Q: The target is an archaeal Zn-dependent hydrolase, with this sequence: MRGSHEFETVEVDWIDHATVKLKDSDGLVVYIDPWSDVFDGEQEKADVIVSTHDHFDHFDREAIKALKQKDTVLILTEDSEDDAPEEMETKVISPGNSVEAHGHSFRGVEAYNVDKFREPDTPFHPKGLCTGVIFELDGLKFYHASDTDPIEEMEKLSEEKIDVAFMPAGGHYTMDQEEAIEAVKKVRPGKVVPIHYGYVDETTCDTEKFEEDITEGTDSEAFILEN

The starting binder is a 90-residue minibinder: VSDEPFDLDPKLRRELRSFLRNLLGDDGSSEDFLSEVRAVYRELLRALREAEASADPDTRRGRRKIARLRRAIATLEAGGTLAEVVRQEI

The two are predicted to dock like this:
């Protein structure tokens, strides 16, 4: 686990990479993009699991099996639907729709690469592959951006009044830390937590500089979950 | 496609052999273990090729699966590592 913080009444664990665990005041447990590679020992069971796209670091059957219990709801994208573990309630999320789980709404928003390519003309994350997700716990609005560059659709998210945003900042596959500042200027969250850095080799973030750049260049507050 | 070309990268194989000999001694145990690793890689390639042949090219999900399998197969046939295969899908 890289670090944790309690935002008002919501406990947030950044486990590593894109894996975020949230627990509200009622004891509801939400995981975003659980990946067994970053687990250390036994993990608390989930009420909701969200997978933002079908890459192996964001959709991991072994992680989902380890976290599931009787009433766990798995929220996933269309490309992952047929790969869900058996006997799980599943719901398909995409940009522009919402799904319900345990009395909470999870809304899909756009996420894609503009200039990060696996091969010429082949983005790592083409439009239509990924979804960011917006949801509320204890009256706080959370946004997990998934794997994305700064994109024009993020400007509309400033109207959401997002309290805490989890944004990739590691580069190579996603926006790097400088590009993440651009995304913060578009989304304008209260707080931003950089993720998706420091586990996979090519992904890095100078967190002191990230925090400085957020403080000097935006109205947002940076939260570095490394403790 | 020859079974021999999909073996471990020569540099990695030399390093692994040396490590195993230091760990297990010179009684042939390291060569037996390395032989089993090669057999596992060959079995993996066979399974990947069978999965590719079984995937439905007429659906979006099937085409995505075929593309992933082809990338993995090509990487392993070129002497790449399992770590490189995994990184392609991150």

A: Every structure and outcome here is a model's prediction, and none comes from a laboratory measurement.

Q: What does E89->S do in the binder's fifth helix?

A: The starting design, our template, has no reliable placement on the target, so E89 has no known partner. Serine is expected to hurt. The mutant is also unplaced, leaving the cause unclear.

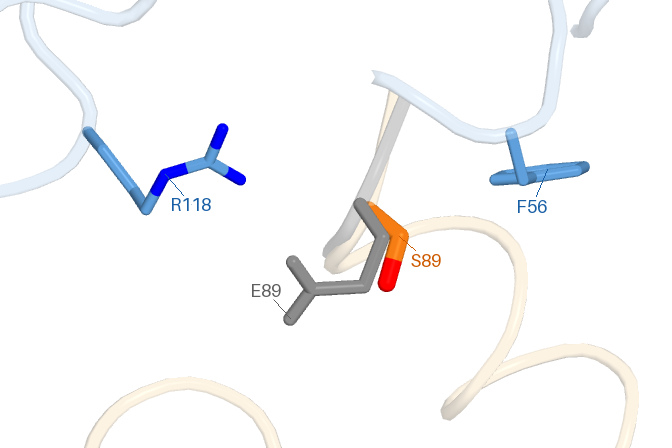
E89->S near target F56 and R118, with the old side chain gray, the new one orange and target residues blue. These views use one predicted model apiece and draw its polar contacts as dashes; a bond that most other predictions lack is treated as absent in the text.

Q: And R60->N, in the binder's fourth helix?

A: R60 has no assignable contacts either. Computed binding stays about level, and the pose remains uncertain.

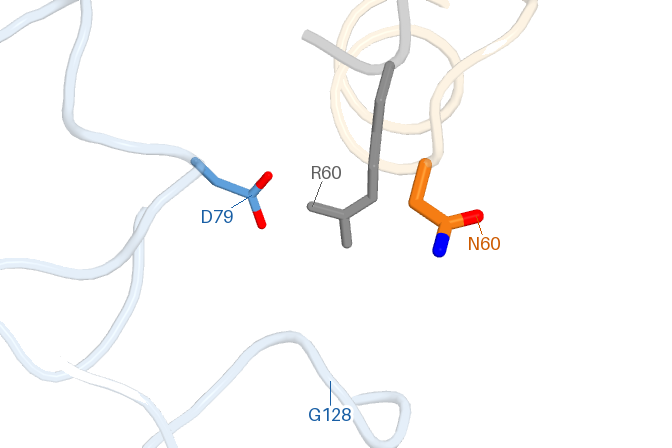
R60->N near target D79 and G128.

Q: What about I90->N, at the binder's tip?

A: With the template unplaced, this isoleucine's neighbors are unknown. Computed binding goes down, and no dependable pose appears. Losing a hydrophobic side chain may be the cost.

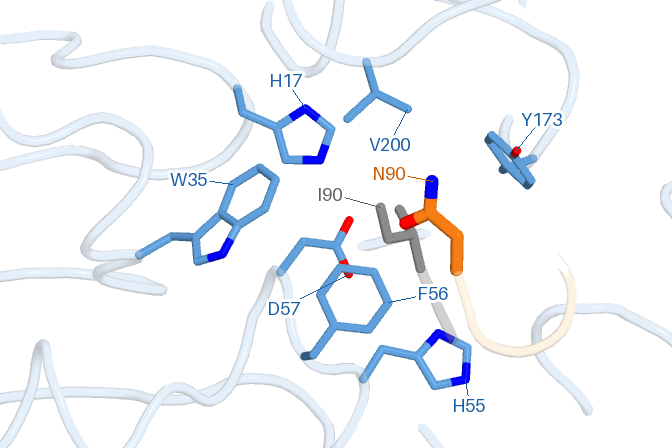
I90->N amid target residues including F56, Y173 and V200.

Q: Suppose E89->R reverses the charge of that unplaced glutamate?

A: That is expected to hurt. The mutant remains unplaced. With serine also unfavorable, the position may prefer something particular to glutamate.

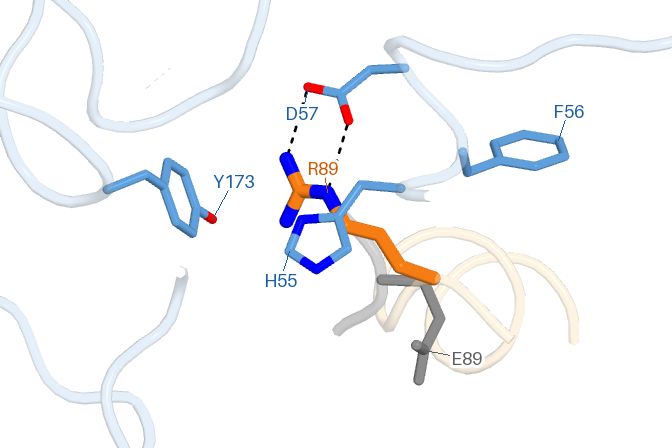
E89->R near target H55, F56, D57 and Y173.

Q: Next door, what does Q88->Y do?

A: Binder Q88 has no established partner. Computed binding is essentially unchanged, and the ring brings no convincing pose.

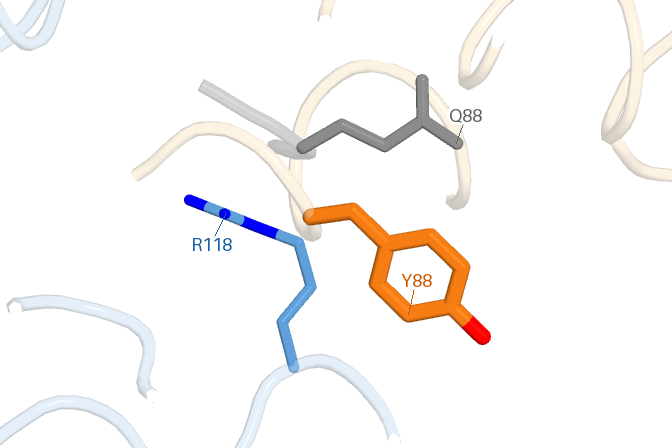
Q88->Y near target R118.

Q: How does N22->H fare in the binder's first helix?

A: The asparagine has no assignable contacts. Histidine is expected to help, and this mutant becomes the template. A credible pose emerges, with H22 hydrogen-bonding to the backbone of target D54 and packing against target F56. Its ring probably suits the spot by combining a polar edge with a flat face.

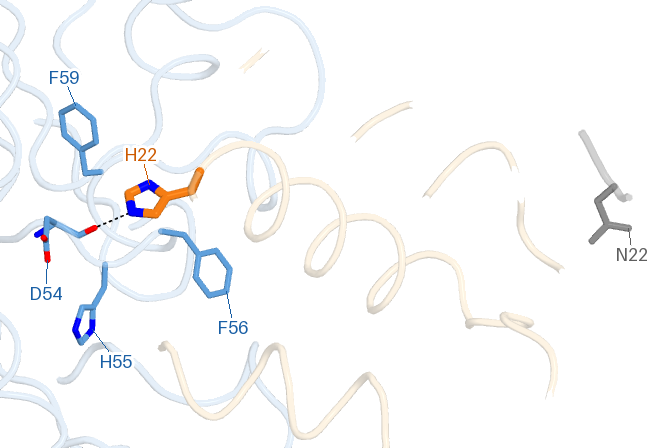
N22->H near target D54, H55, F56 and F59, with the old binder laid onto the new pose.

Q: What of V85->H, in the fifth helix?

A: Binder V85 makes no consistent target contact. Computed binding goes down sharply, and the pose becomes unreliable. Contacts don't explain this, though a larger, polar ring might disturb the binder's own packing.

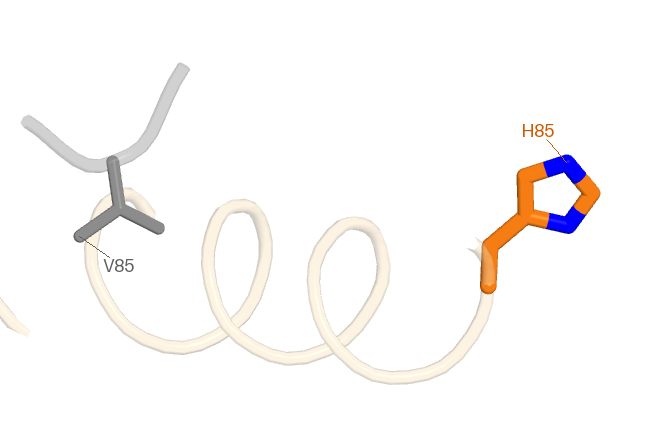
V85->H, with the mutant laid onto the earlier design's pose and no target residue close enough to draw.

Q: Binder R14, in the first helix, forms a salt bridge with target D37. What happens with R14->K?

A: Computed binding holds about steady, so the template stays. Lysine keeps the charge but finds no lasting partner, suggesting the bridge itself is dispensable.

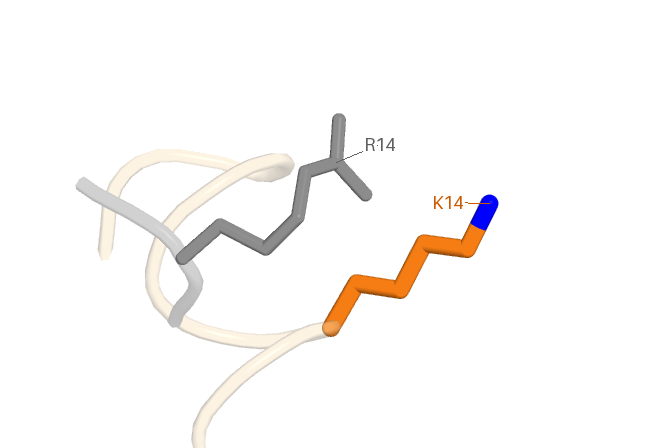
R14->K, with the old binder laid onto the new pose and no target residue close enough to draw.

Q: And K11->R + E15->Q, in the same helix?

A: Binder K11 lies against target Y199 and hydrogen-bonds to its backbone, while binder E15 sits near the like charge of target D37. The pair makes little predicted difference and is not kept. R11 preserves the lysine's contacts, and Q15 sheds the repulsion and rests on target W35. Binder H22 gains a hydrogen bond to the target's F59 backbone, but binder V86 leaves target F56, so gains and losses may cancel.

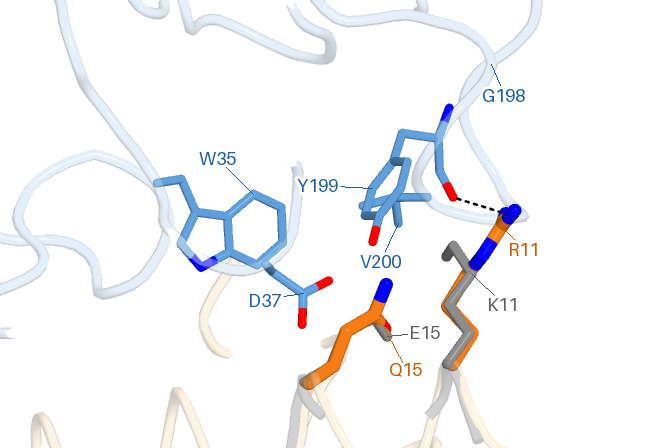
K11->R + E15->Q near target W35, D37 and Y199.

Q: What if R14->L replaces the arginine that pairs with target D37?

A: Leucine is expected to hurt, and the placement turns uncertain. Since lysine is tolerated without the bridge, positive charge or polarity near this acidic surface probably matters more than the exact pairing.

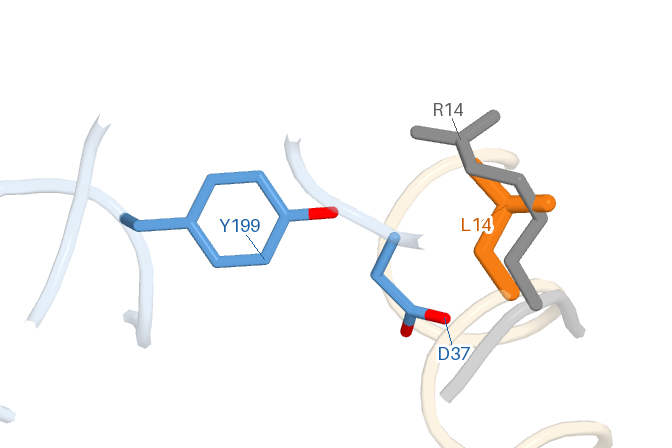
R14->L near target D37 and Y199.

Q: In the present template, binder E89 packs against target F56. What does E89->D do?

A: Computed binding goes down, with no trustworthy pose. Aspartate keeps the charge but is shorter, serine is shorter still, and arginine is longer and positive. Together they suggest that glutamate's combination of reach and charge fits best.

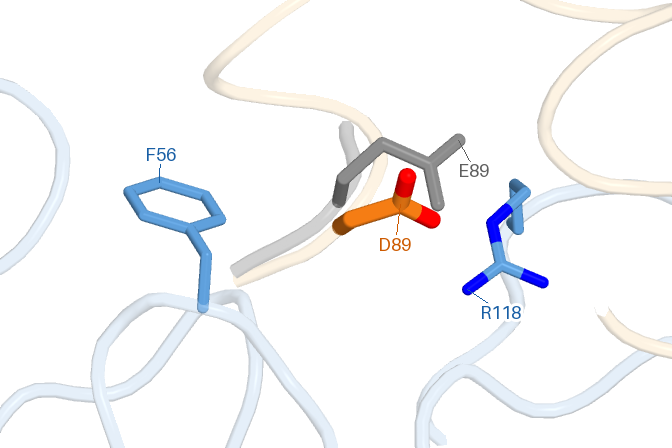
E89->D near target F56 and R118.

Q: Binder R60 now leans on target D79 and forms a salt bridge with it. What about R60->Q?

A: The substitution is expected to hurt, and the pose loses its certainty. Neutral glutamine cannot make that bridge. Asparagine may have been harmless earlier because that template had no settled pose to lose.

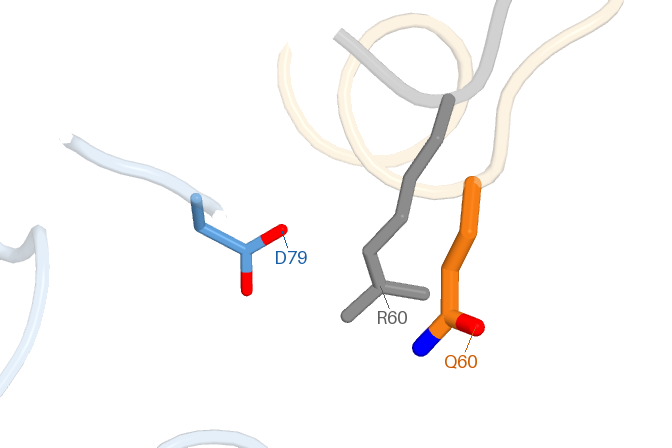
R60->Q near target D79.

Q: How about R87->M, in the fifth helix?

A: Binder R87 makes salt bridges with target D201 and E202, and its backbone hydrogen-bonds to target Y173. Computed binding goes down, and the mutant cannot be placed reliably. Methionine offers length without charge, which likely suits this acidic loop poorly.

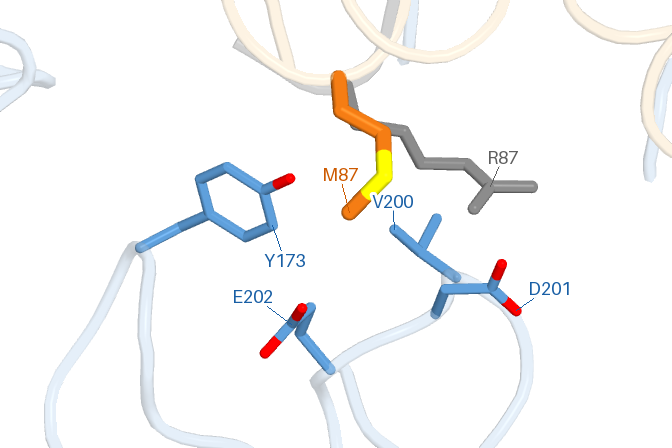
R87->M near target Y173, V200, D201 and E202.

Q: Binder V40 sits in a loop with no regular target contact. What does V40->D do?

A: Computed binding goes up substantially, making this the template. D40 also stays clear of the target. Elsewhere, binder K11 gains a salt bridge with target D201, binder R61 packs against target D83, and binder R87 against target V200. The effect looks indirect, perhaps because aspartate steadies the start of the following helix.

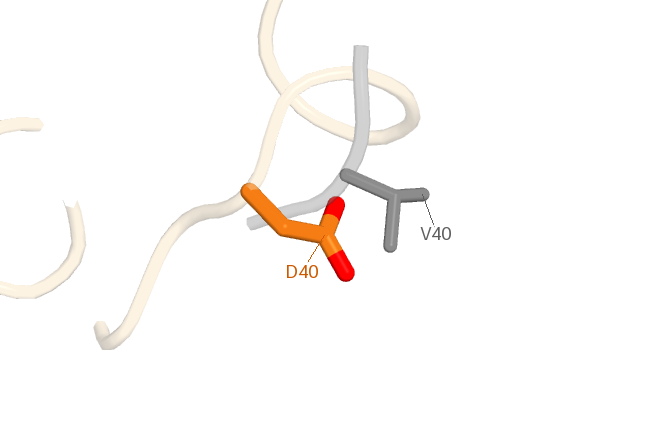
V40->D, with no target residue close enough to draw.

Q: Binder F19, in the first helix, rests on target F56. And F19->K?

A: Lysine is expected to hurt. It still touches target F56, but the binder's far end shifts. Its E89 trades target F56 for H55, and its I90 backbone gains a hydrogen bond to target H125. The backbones of binder R87 and Q88 lose their bonds to target Y173 and R118, respectively. The aromatic ring probably supports this patch better than a flexible, charged chain.

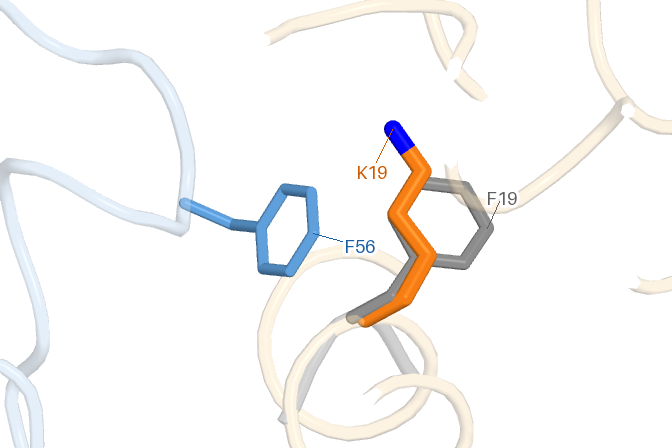
F19->K near target F56.

Q: What comes of R38->H + Y41->E?

A: Neither binder residue, R38 in a loop or Y41 in the third helix, touches the target consistently. Computed binding goes up, and both substitutions enter the template. The new residues also lack steady target contacts, so the interface offers no explanation, and neither can be credited alone.

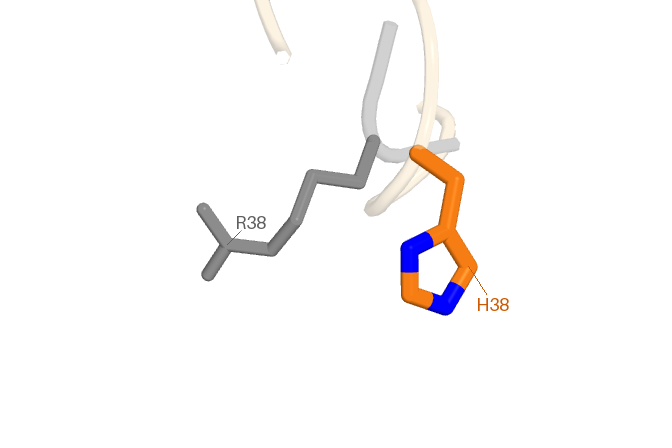
R38->H, with no target residue close enough to draw.

Q: And S18->N + E89->Y?

A: Binder S18, in the first helix, hydrogen-bonds to target W35 and D37 and touches target F56. Binder E89 also packs on F56, and its backbone bonds to target H55. The pair is expected to hurt badly, and no dependable pose survives. Larger side chains may crowd F56, but their separate effects are unknown.

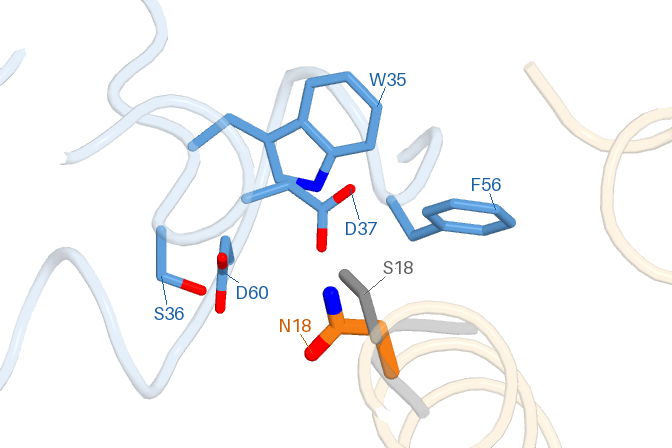
S18->N near target W35, D37 and F56.

Q: Which design comes out best overall?

A: The one carrying N22->H + R38->H + V40->D + Y41->E, with computed binding far above the start and a confidently modelled interface: VSDEPFDLDPKLRRELRSFLRHLLGDDGSSEDFLSEVHADERELLRALREAEASADPDTRRGRRKIARLRRAIATLEAGGTLAEVVRQEI

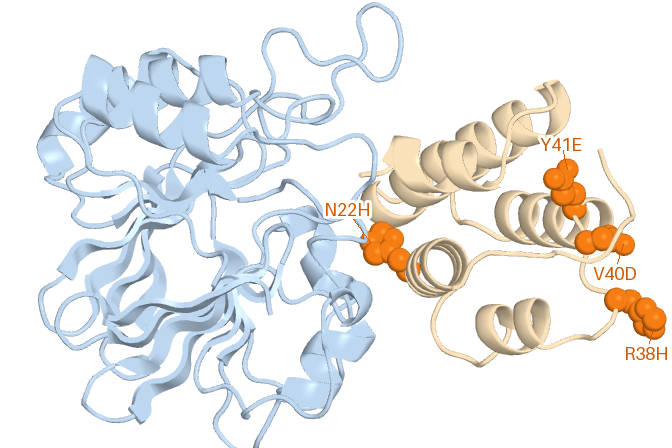
The final complex, with the target pale blue, the binder pale orange and side chains that differ from the start as orange spheres.

Q: What does this target want from a binder?

A: The predictions favor close packing around target F56, supplied by binder S18, F19, H22, V86, E89 and I90. They prefer an aromatic ring at binder position 19, histidine at 22 for packing and hydrogen bonding, glutamate at 89 and a hydrophobic residue at 90. A small hydrogen-bonding residue at 18 looks suitable, though it is never varied alone.

Around that center, they favor positive side chains facing the target's acids. Binder K11 and R87 meet target D201, and binder R60 meets target D79. Other modelled salt bridges, untested by substitution, join binder R17 and R21 to target E62, binder R61 to target D83, and binder R64 and R68 to target D54. Binder D26 supplies the opposite charge for target R61 and K65.

The predictions argue against removing the positive charge at binder positions 14, 60 or 87, putting lysine at 19, or replacing E89 or I90 with the residues tried. Away from the interface, they favor valine over histidine at 85, aspartate at 40, and H38 together with E41.